Shaping a minibinder against a deaminase domain

The target was a CMP/dCMP-type deaminase domain-containing protein.

Target sequence: MNLIRLAIRQAVRSQCRHRVGAVLAAGSRVVVASSNKYRNSPLIDHRNSTFHAEDAALRRARGAPVSMVFVARVNAACVPMLARPCPRCVDRLSQAGVLRAYYTAGPNTVEVLEIPPLRSRTGSA

Starting binder sequence: PERIYIDWDKGIAIFVSKDKNGRIIIKIQKGVDEIEEYYNEELLKKLSPEQRKFVLETVKVMQ

Modelled complex:
């Protein structure tokens, strides 16, 4: 669970109202660690900061192979809270090859979302 | 699905998941040490009250 701890550290460093961190990994290897950012764009939706942290991480990965994402959100006291990726982020994660998302679901709880592989044109499994 | 309880201070993680046949698997990880067993009453006796509560609630939801 070292990678979820890294995602929490990214969330703690966020300057946004909703403090979210994301880590993209290939197996156990960290590819990118990022937090949601206020400064980057007028398109940043502070109410949906979880979706921006995953997006920022995907952009910084620049197409490098990834298989897992770890997403964390913390409150003002740096206590973990629900950070389930939104449907749009799940779609983007799927397109990048991410098969599994671990996310904080409470102060001591992490949940796992299995992401189906992007379906090919031939329908192969 | 899988749910994970984390004791941040002690560095203990408890994973509750299902195998392909629907049987509940409990994995307990502390540092490099790891045990993995099918859910059973003897395993529950080894858990703290908070850990046992988490496992029982998760098993109930998974059924």
């Amino acid at each position: 669970m070292n990678l979820i701890r890294l995602a929490i550290r990214q969330a703690v460093r966020s300057q946004c109202r909703h403090r979210v961190g994301a880590v993209l990994a290939a197996g156990s290897r960290v590819v990118v660690a990022s937090s949601n950012k206020y400064r980057n764009s007028p398109l940043i939706d502070h109410r949906n900061s979880t979706f921006h942290a995953e997006d920022a991480a995907l952009r910084r990965a620049r197409g490098a192979p990834v298989s897992m994402v770890f997403v964390a959100r913390v409150n003002a006291a740096c206590v973990p809270m629900l950070a389930r990726p939104c449907p749009r982020c799940v779609d983007r994660l799927s397109q990048a090859g991410v098969l599994r998302a671990y996310y904080t679901a409470g102060p001591n709880t992490v949940e796992v979302l299995e992401i189906p592989p992007l379906r090919s044109r031939t329908g192969s499994a | 699905p899988e749910r994970i309880y984390i004791d941040w201070d002690k560095g203990i993680a408890i994973f509750v998941s299902k195998d392909k046949n629907g049987r509940i698997i409990i994995k307990i990880q502390k540092g490099v040490d790891e045990i993995e067993e099918y859910y059973n009453e003897e395993l529950l006796k080894k858990l703290s009250p908070e850990q046992r509560k988490f496992v029982l609630e998760t098993v109930k939801v998974m059924q």

Every structure and outcome here was computed rather than measured, with effects on binding judged from predicted complexes.

With the starting design as template, the first candidate changed binder Ile4 to Phe, Trp8 to Phe and Phe15 to Tyr. Ile4 lay against target Met1, Tyr102 and Val110, and Phe15 against Met1. Trp8 covered target Ile4, Arg5 and Ile8 and hydrogen-bonded to Arg5 and the Pro107 backbone. If these mutations were made, the prediction ran, binding would be severely compromised. No reliable pose emerged. Phe lacks tryptophan's ring NH and might crowd position 4, but the causes could not be separated.

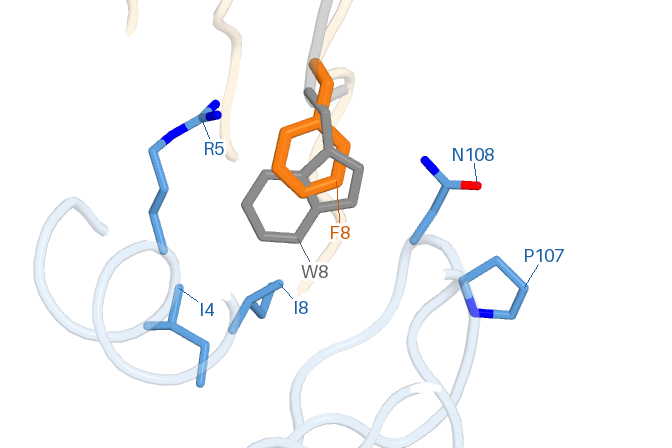
Binder Trp8 to Phe, overlaid on the template's pose near target Ile4, Arg5, Ile8 and Pro107, with the old side chain gray, the new one orange and target residues blue. The close-ups each come from a single predicted structure, whose polar contacts are dashed; a bond that most other predictions lack is treated as absent in the text.

The next candidate changed binder Arg3 to Lys and Ile4 to Val. Arg3 formed a salt bridge with target Glu111, and Ile4 bonded backbone to backbone with target Val110. Carrying these mutations, the binder was expected to attach far less firmly, and it found no dependable placement. Even conservative swaps may matter: Lys lacks arginine's broad, forked tip, and Val is a carbon short of Ile.

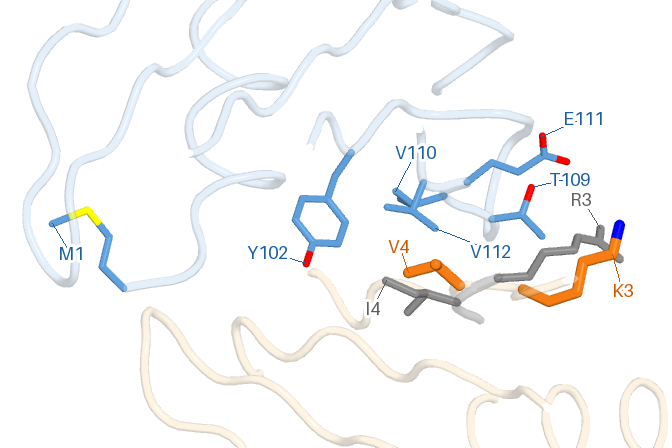
Binder Arg3 to Lys and Ile4 to Val, beside target Tyr102, Val110 and Glu111.

Then came binder Glu2 to Ile, Ala13 to Ser and Phe54 to Thr. Glu2 rested on target Val112 and paired with its backbone, while Ala13 grazed target Met1 and Phe54 grazed target Thr109. This candidate's predicted affinity sank far below the template's. The docking was too uncertain to read, though putting small polar groups at 13 and 54 may have loosened the binder's own fold.

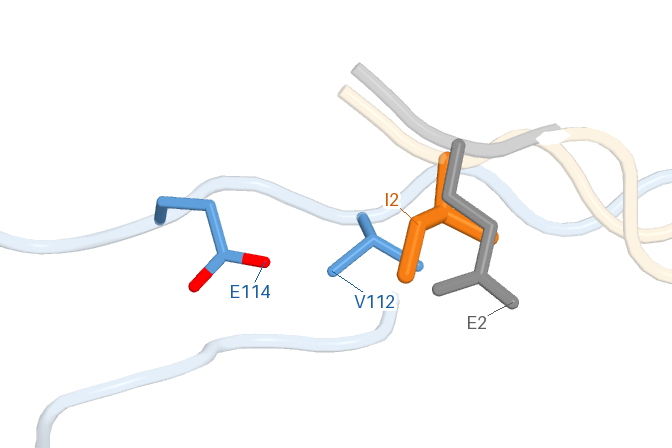
Binder Glu2 to Ile, near target Val112 and Glu114.

Binder Ile4 to Val was next combined with Phe54 to Glu, altering the side chain against target Met1, Tyr102 and Val110 and the ring at the edge of target Thr109. The computed effect on binding, judged against the template, was a large reduction. With no trustworthy complex, I could only infer that Val underfilled the hydrophobic patch, or that a charge suited the ring's surroundings poorly.

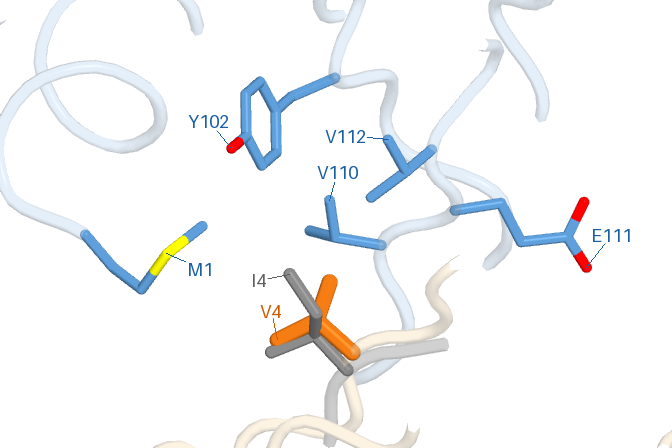
Binder Ile4 to Val, overlaid on the template's pose by target Met1, Tyr102 and Val110.

Another candidate changed binder Glu2 to Leu and Arg3 to Asn, the residues meeting target Val112 and Glu111. With these mutations, modelled binding would probably be badly compromised. The binder had no clear position. Asn is short and neutral and could not have kept the salt bridge, a plausible cause, though Leu was not tested alone.

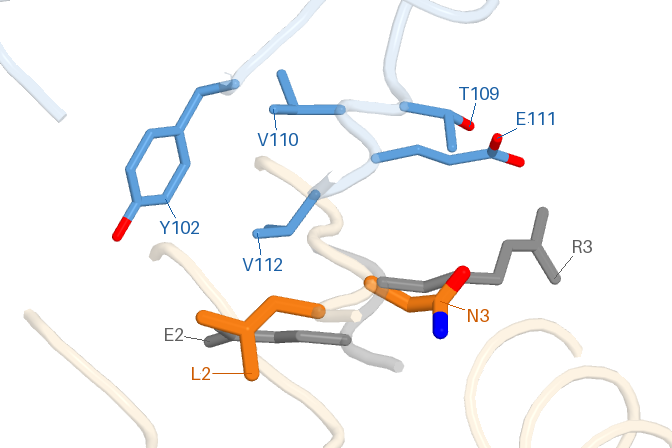
Binder Glu2 to Leu and Arg3 to Asn, overlaid on the template's pose by target Glu111 and Val112.

Binder Arg3 to Phe came with Ile6 to Leu. Arg3 was the partner of target Glu111, while Ile6 touched target Met1 and Val110 and hydrogen-bonded through its backbone to Asn108. This binder was predicted to attach much less firmly, with no convincing pose. Phe offered the glutamate no countercharge, and Leu, which branches farther from the backbone than Ile, generally favors a strand less.

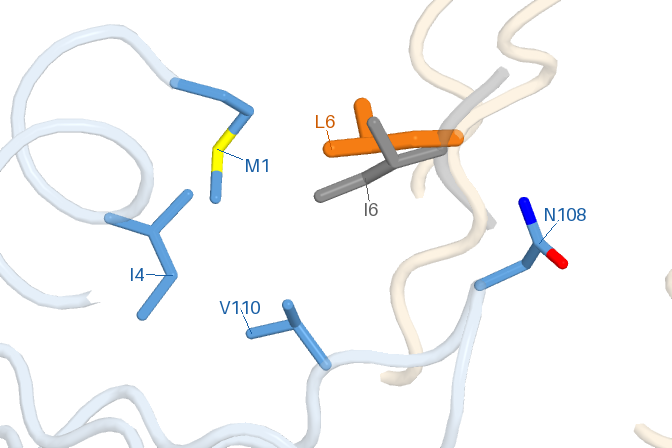
Binder Ile6 to Leu, overlaid on the template's pose near target Met1, Ile4, Asn108 and Val110.

The following candidate changed binder Pro1 to Phe and Arg3 to Leu. Pro1 had no lasting target contact, and Arg3 paired with target Glu111. Its computed affinity fell well beneath the template's, and its placement was unresolved. Lys, Asn, Phe and Leu had now all fared poorly at position 3, which suggested a need for arginine itself, although each had come with another mutation.

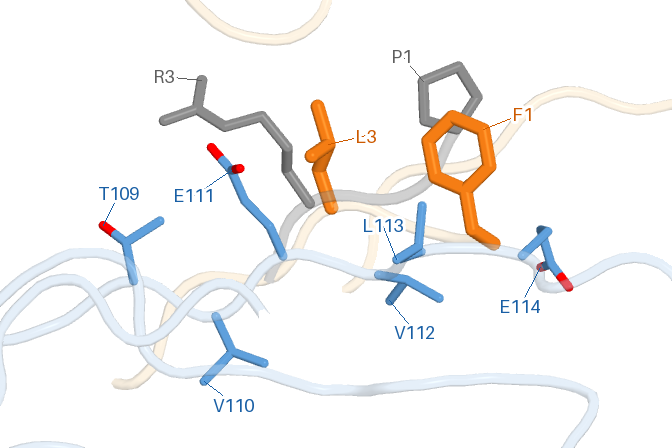
Binder Pro1 to Phe and Arg3 to Leu, overlaid on the template's pose along target Thr109 to Glu114.

Next were binder Ile4 to Leu and Tyr5 to His. Ile4 occupied the patch of target Met1, Tyr102 and Val110, and Tyr5 leaned on target Asn108. The predicted effect was a steep reduction in binding, leaving no pose to trust. Leu has the same volume as Ile, so shape may have mattered at position 4. Alternatively, the smaller His ring may have covered Asn108 less well.

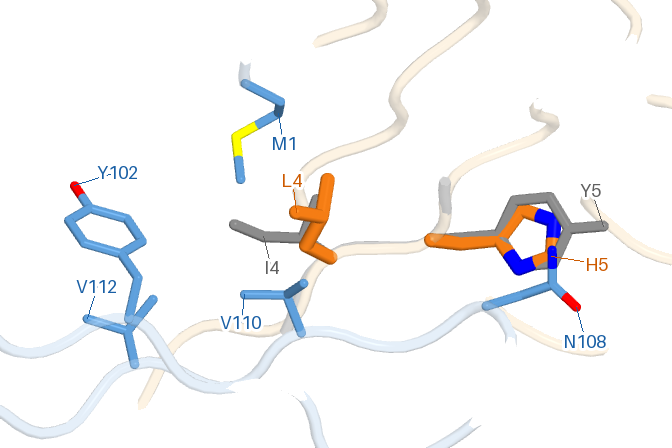
Binder Ile4 to Leu and Tyr5 to His, overlaid on the template's pose near target Tyr102, Asn108 and Val110.

Binder Ile4 to Val was then paired with Phe54 to Leu, again at the target's Val110 patch and beside its Thr109. If these mutations were made, binding was expected to be heavily compromised. No credible complex formed. Keeping position 54 hydrophobic was not enough, and suspicion grew around Val4, which had given similar results with different companions.

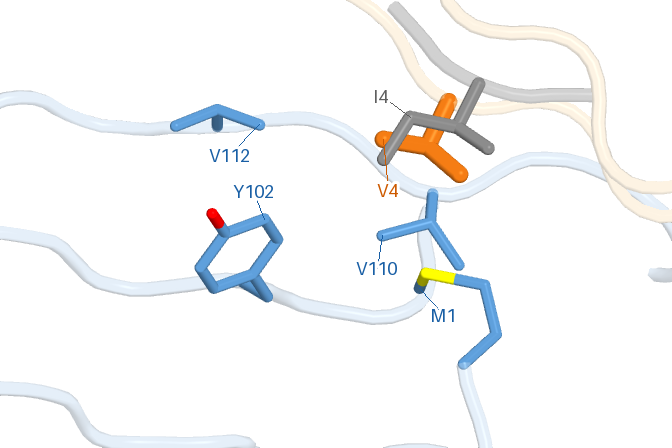
Binder Ile4 to Val, overlaid on the template's pose among target Met1, Tyr102, Val110 and Val112.

The next candidate changed binder Ile14 to Val, in the second strand, and Gln51 to Met, in the second helix. Neither original residue touched the target consistently. Carrying these mutations, the binder was predicted to attach more firmly, and it became the template. The new residues also stayed clear of the target, but binder Phe54 settled onto target Thr109, while binder Ile6 lost its hold on target Val110. A small adjustment within the binder's fold could have been responsible.

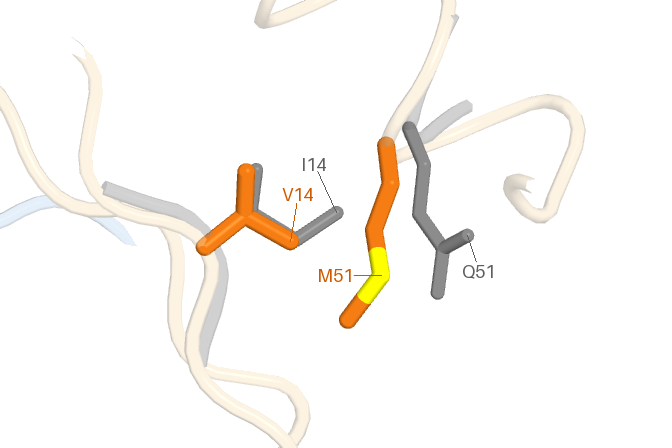
Binder Ile14 to Val and Gln51 to Met, with no target residue close enough to draw.

On that template came binder Ile4 to Leu and Phe54 to Leu. Ile4 now sat against target Tyr102 and Val110, and Phe54 against target Thr109. The candidate's modelled affinity dropped far below the template's, without a reliable docking. Both mutations preserved hydrophobic character, so the likelier problem was fit, whether through the altered branching at 4 or the missing ring at 54.

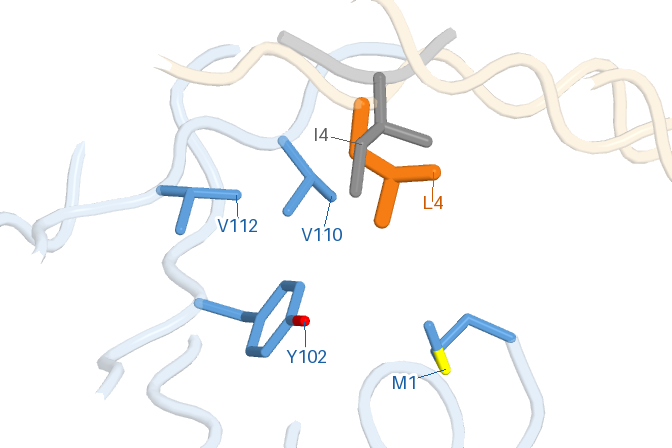
Binder Ile4 to Leu, overlaid on the template's pose beside target Tyr102 and Val110.

Binder Glu2 to Met was tried with Val61 to Ile. In this template Glu2 formed a salt bridge with target Arg100 as well as meeting Val112, while Val61, in the second helix, made no regular target contact. The computed effect on binding was an improvement, and both mutations were carried forward. Met2 gave up the salt bridge but kept the packing and backbone bond with Val112, and Ile61 remained off the interface. A flexible, unbranched hydrophobic chain may have suited Val112, though Ile61 could have helped through the fold.

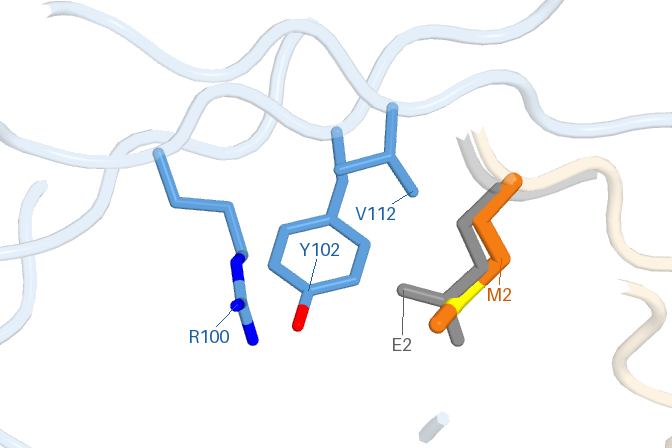
Binder Glu2 to Met, near target Arg100, Tyr102 and Val112.

Then came binder Pro1 to Asn, at the amino terminus, with Glu36 to Thr and Glu37 to Asp, in the fourth strand. None of these positions had a persistent target contact. With these mutations, predicted binding would probably be improved, so this candidate became the template. Asn1 brushed target Val112, Leu113 and Glu114, while Thr36 and Asp37 stayed out of contact. A more flexible terminus may have followed the target strand better, but such light contacts explained little.

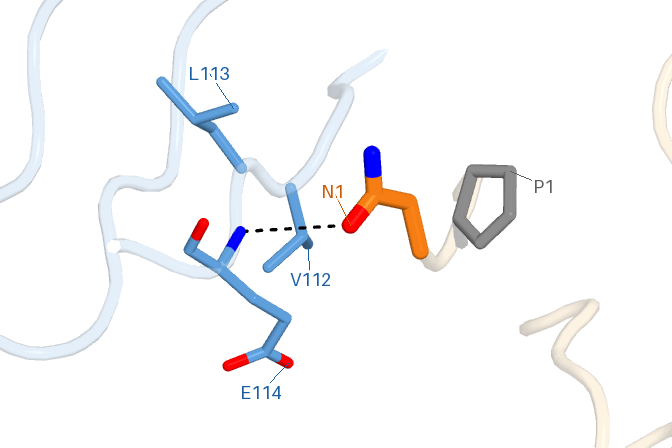
Binder Pro1 to Asn, alongside target Val112, Leu113 and Glu114.

The next candidate changed binder Tyr5 to Lys and Phe54 to Tyr, rings that had rested on target Asn108 and Thr109 respectively. This binder was expected to attach far less firmly, and its position could not be established. Lys removed a flat packing surface, while Tyr added a hydroxyl that may have lacked room or a partner. Either could have unsettled this end of the interface.

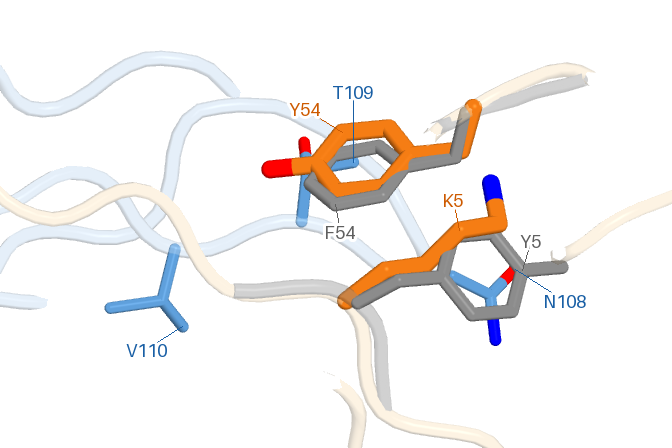
Binder Tyr5 to Lys and Phe54 to Tyr, overlaid on the template's pose by target Asn108, Thr109 and Val110.

Binder Asp7 to Pro came with Trp8 to Tyr. Asp7 only skimmed target Asn108, whereas Trp8 lay on target Arg5 and Ile8 and hydrogen-bonded to the Pro107 backbone. Predicted affinity sank far below the template's. Pro7 grazed target Arg5 and Asn108, and Tyr8 made a backbone hydrogen bond to Asn108, but the tryptophan's contacts were gone. Binder Ile6 also lost a hydrogen bond to Asn108, and binder Phe54 left Thr109. Tyr probably could not replace the larger ring and its NH, and proline may have distorted the strand's end.

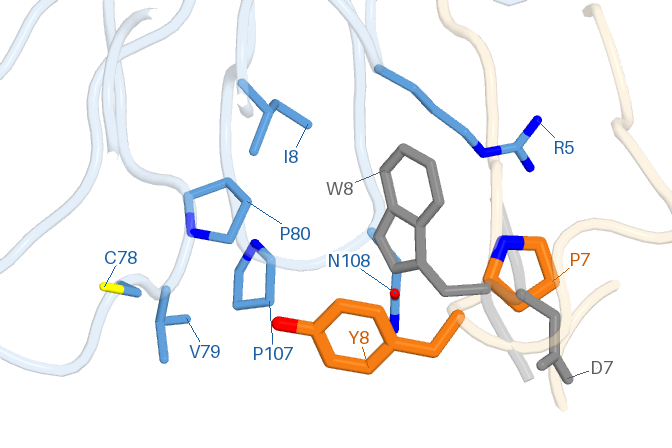
Binder Asp7 to Pro and Trp8 to Tyr, near target Arg5, Ile8, Pro107 and Asn108.

Another candidate changed binder Phe15 to Pro, in the second strand, and Val32 to Lys, in a loop. By now Phe15 had no stable contact with the target, and neither did Val32. The modelled effect on binding was an improvement, and this became the template. Neither new residue engaged the target. Instead, binder Arg3 lay against target Glu111, binder Ile6 regained target Val110 and binder Trp8 reached target Ile4, although binder Phe54 came off Thr109. The first strand seemed to seat better, for reasons the contacts did not reveal.

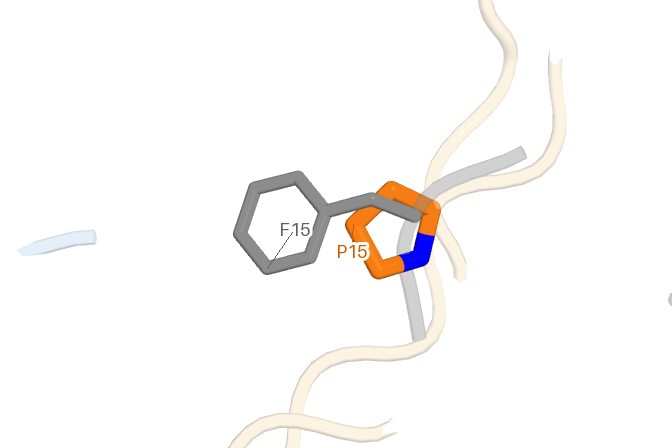
Binder Phe15 to Pro, with no target residue near enough to show.

Next came binder Ile6 to Asp, Ile12 to Met and Ala13 to Asp. Ile6 pressed on target Val110 and bonded through its backbone to Asn108, while Ile12 and Ala13 lightly touched target Met1. If these mutations were made, computed binding would probably be severely compromised. No dependable pose remained. Aspartate is a poor strand former and costly to bury, so either new charge could have disrupted this hydrophobic face.

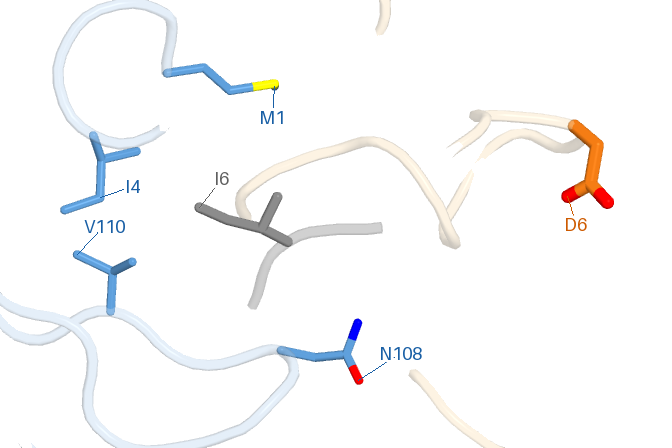
Binder Ile6 to Asp, overlaid on the template's pose near target Met1, Ile4, Asn108 and Val110.

The following candidate changed binder Lys60 to Arg and Met62 to Phe, both late in the second helix and without sustained target contact. Carrying these mutations, the binder was predicted to attach about as firmly as before, and the template was retained. Both new side chains stayed off the target. Binder Phe54 returned to target Thr109, but that contact evidently did not guarantee a gain.

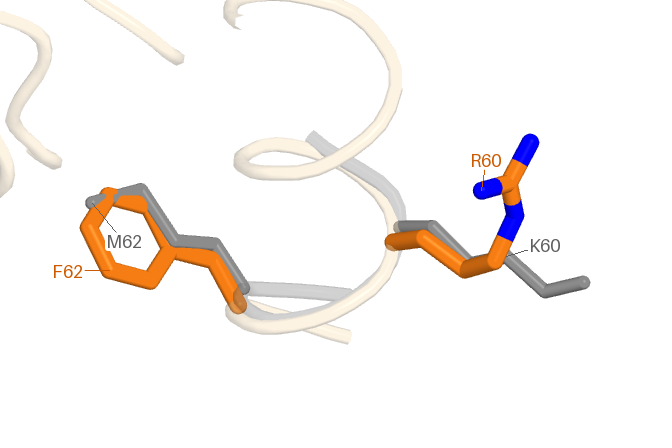
Binder Lys60 to Arg and Met62 to Phe, with no target residue within drawing range.

Binder Tyr5 to Val was combined with Ala13 to Val. Tyr5 lay against target Asn108, and Ala13 just reached target Met1. The candidate's expected affinity fell far below the template's. Val5 only grazed Asn108, although Val13 now nestled against Met1 and binder Phe54 met Asn108. Those additions may not have repaid the loss of the tyrosine ring, or the extra bulk at 13 may itself have been unwelcome.

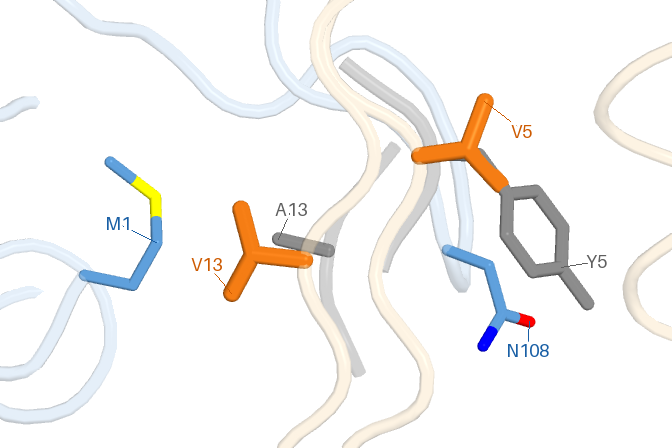
Binder Tyr5 to Val and Ala13 to Val, beside target Met1 and Asn108.

The best design overall was therefore the template established by Phe15 to Pro and Val32 to Lys. It also carried Pro1 to Asn, Glu2 to Met, Ile14 to Val, Glu36 to Thr, Glu37 to Asp, Gln51 to Met and Val61 to Ile. It was predicted to bind far better than the starting design, with a confidently modelled interface.

Final binder sequence: NMRIYIDWDKGIAVPVSKDKNGRIIIKIQKGKDEITDYYNEELLKKLSPEMRKFVLETVKIMQ

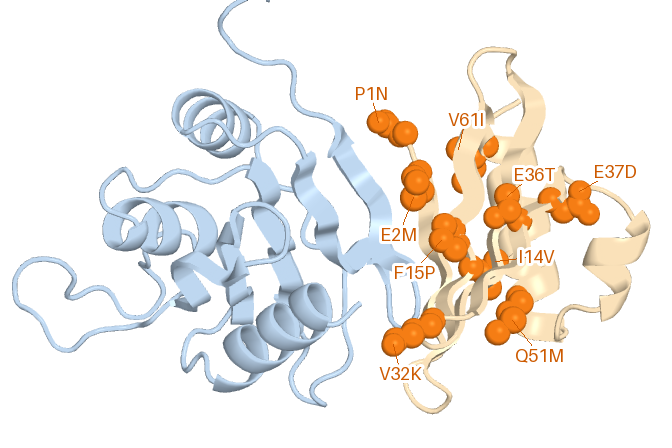
The final complex, with the target pale blue, the binder pale orange and side chains that differ from the start as orange spheres.

So what did this target want? The predictions favored a binder strand paired along its edge, with the backbones of binder residues 2, 4 and 6 bonded to target Val112, Val110 and Asn108. Position 2 accepted Met against Val112 and needed no salt bridge. Position 3 favored Arg opposite target Glu111. Positions 4 and 6 favored isoleucine's branched hydrophobic shape over Val110, with position 4 also reaching target Tyr102. Position 5 favored a Tyr ring on Asn108. Position 8 favored Trp, spread across target Ile4, Arg5 and Ile8 and hydrogen-bonded to Arg5 and the Pro107 backbone.

The predictions argued against even conservative replacements from binder positions 3 through 8, against aspartate on the hydrophobic face, and against disturbing binder Ala13 or Phe54. Because mutations always came in groups, these preferences were inferences from recurring patterns. The predicted gains came with changes at the binder's amino terminus and away from the interface, while the central strand and its tryptophan were left intact.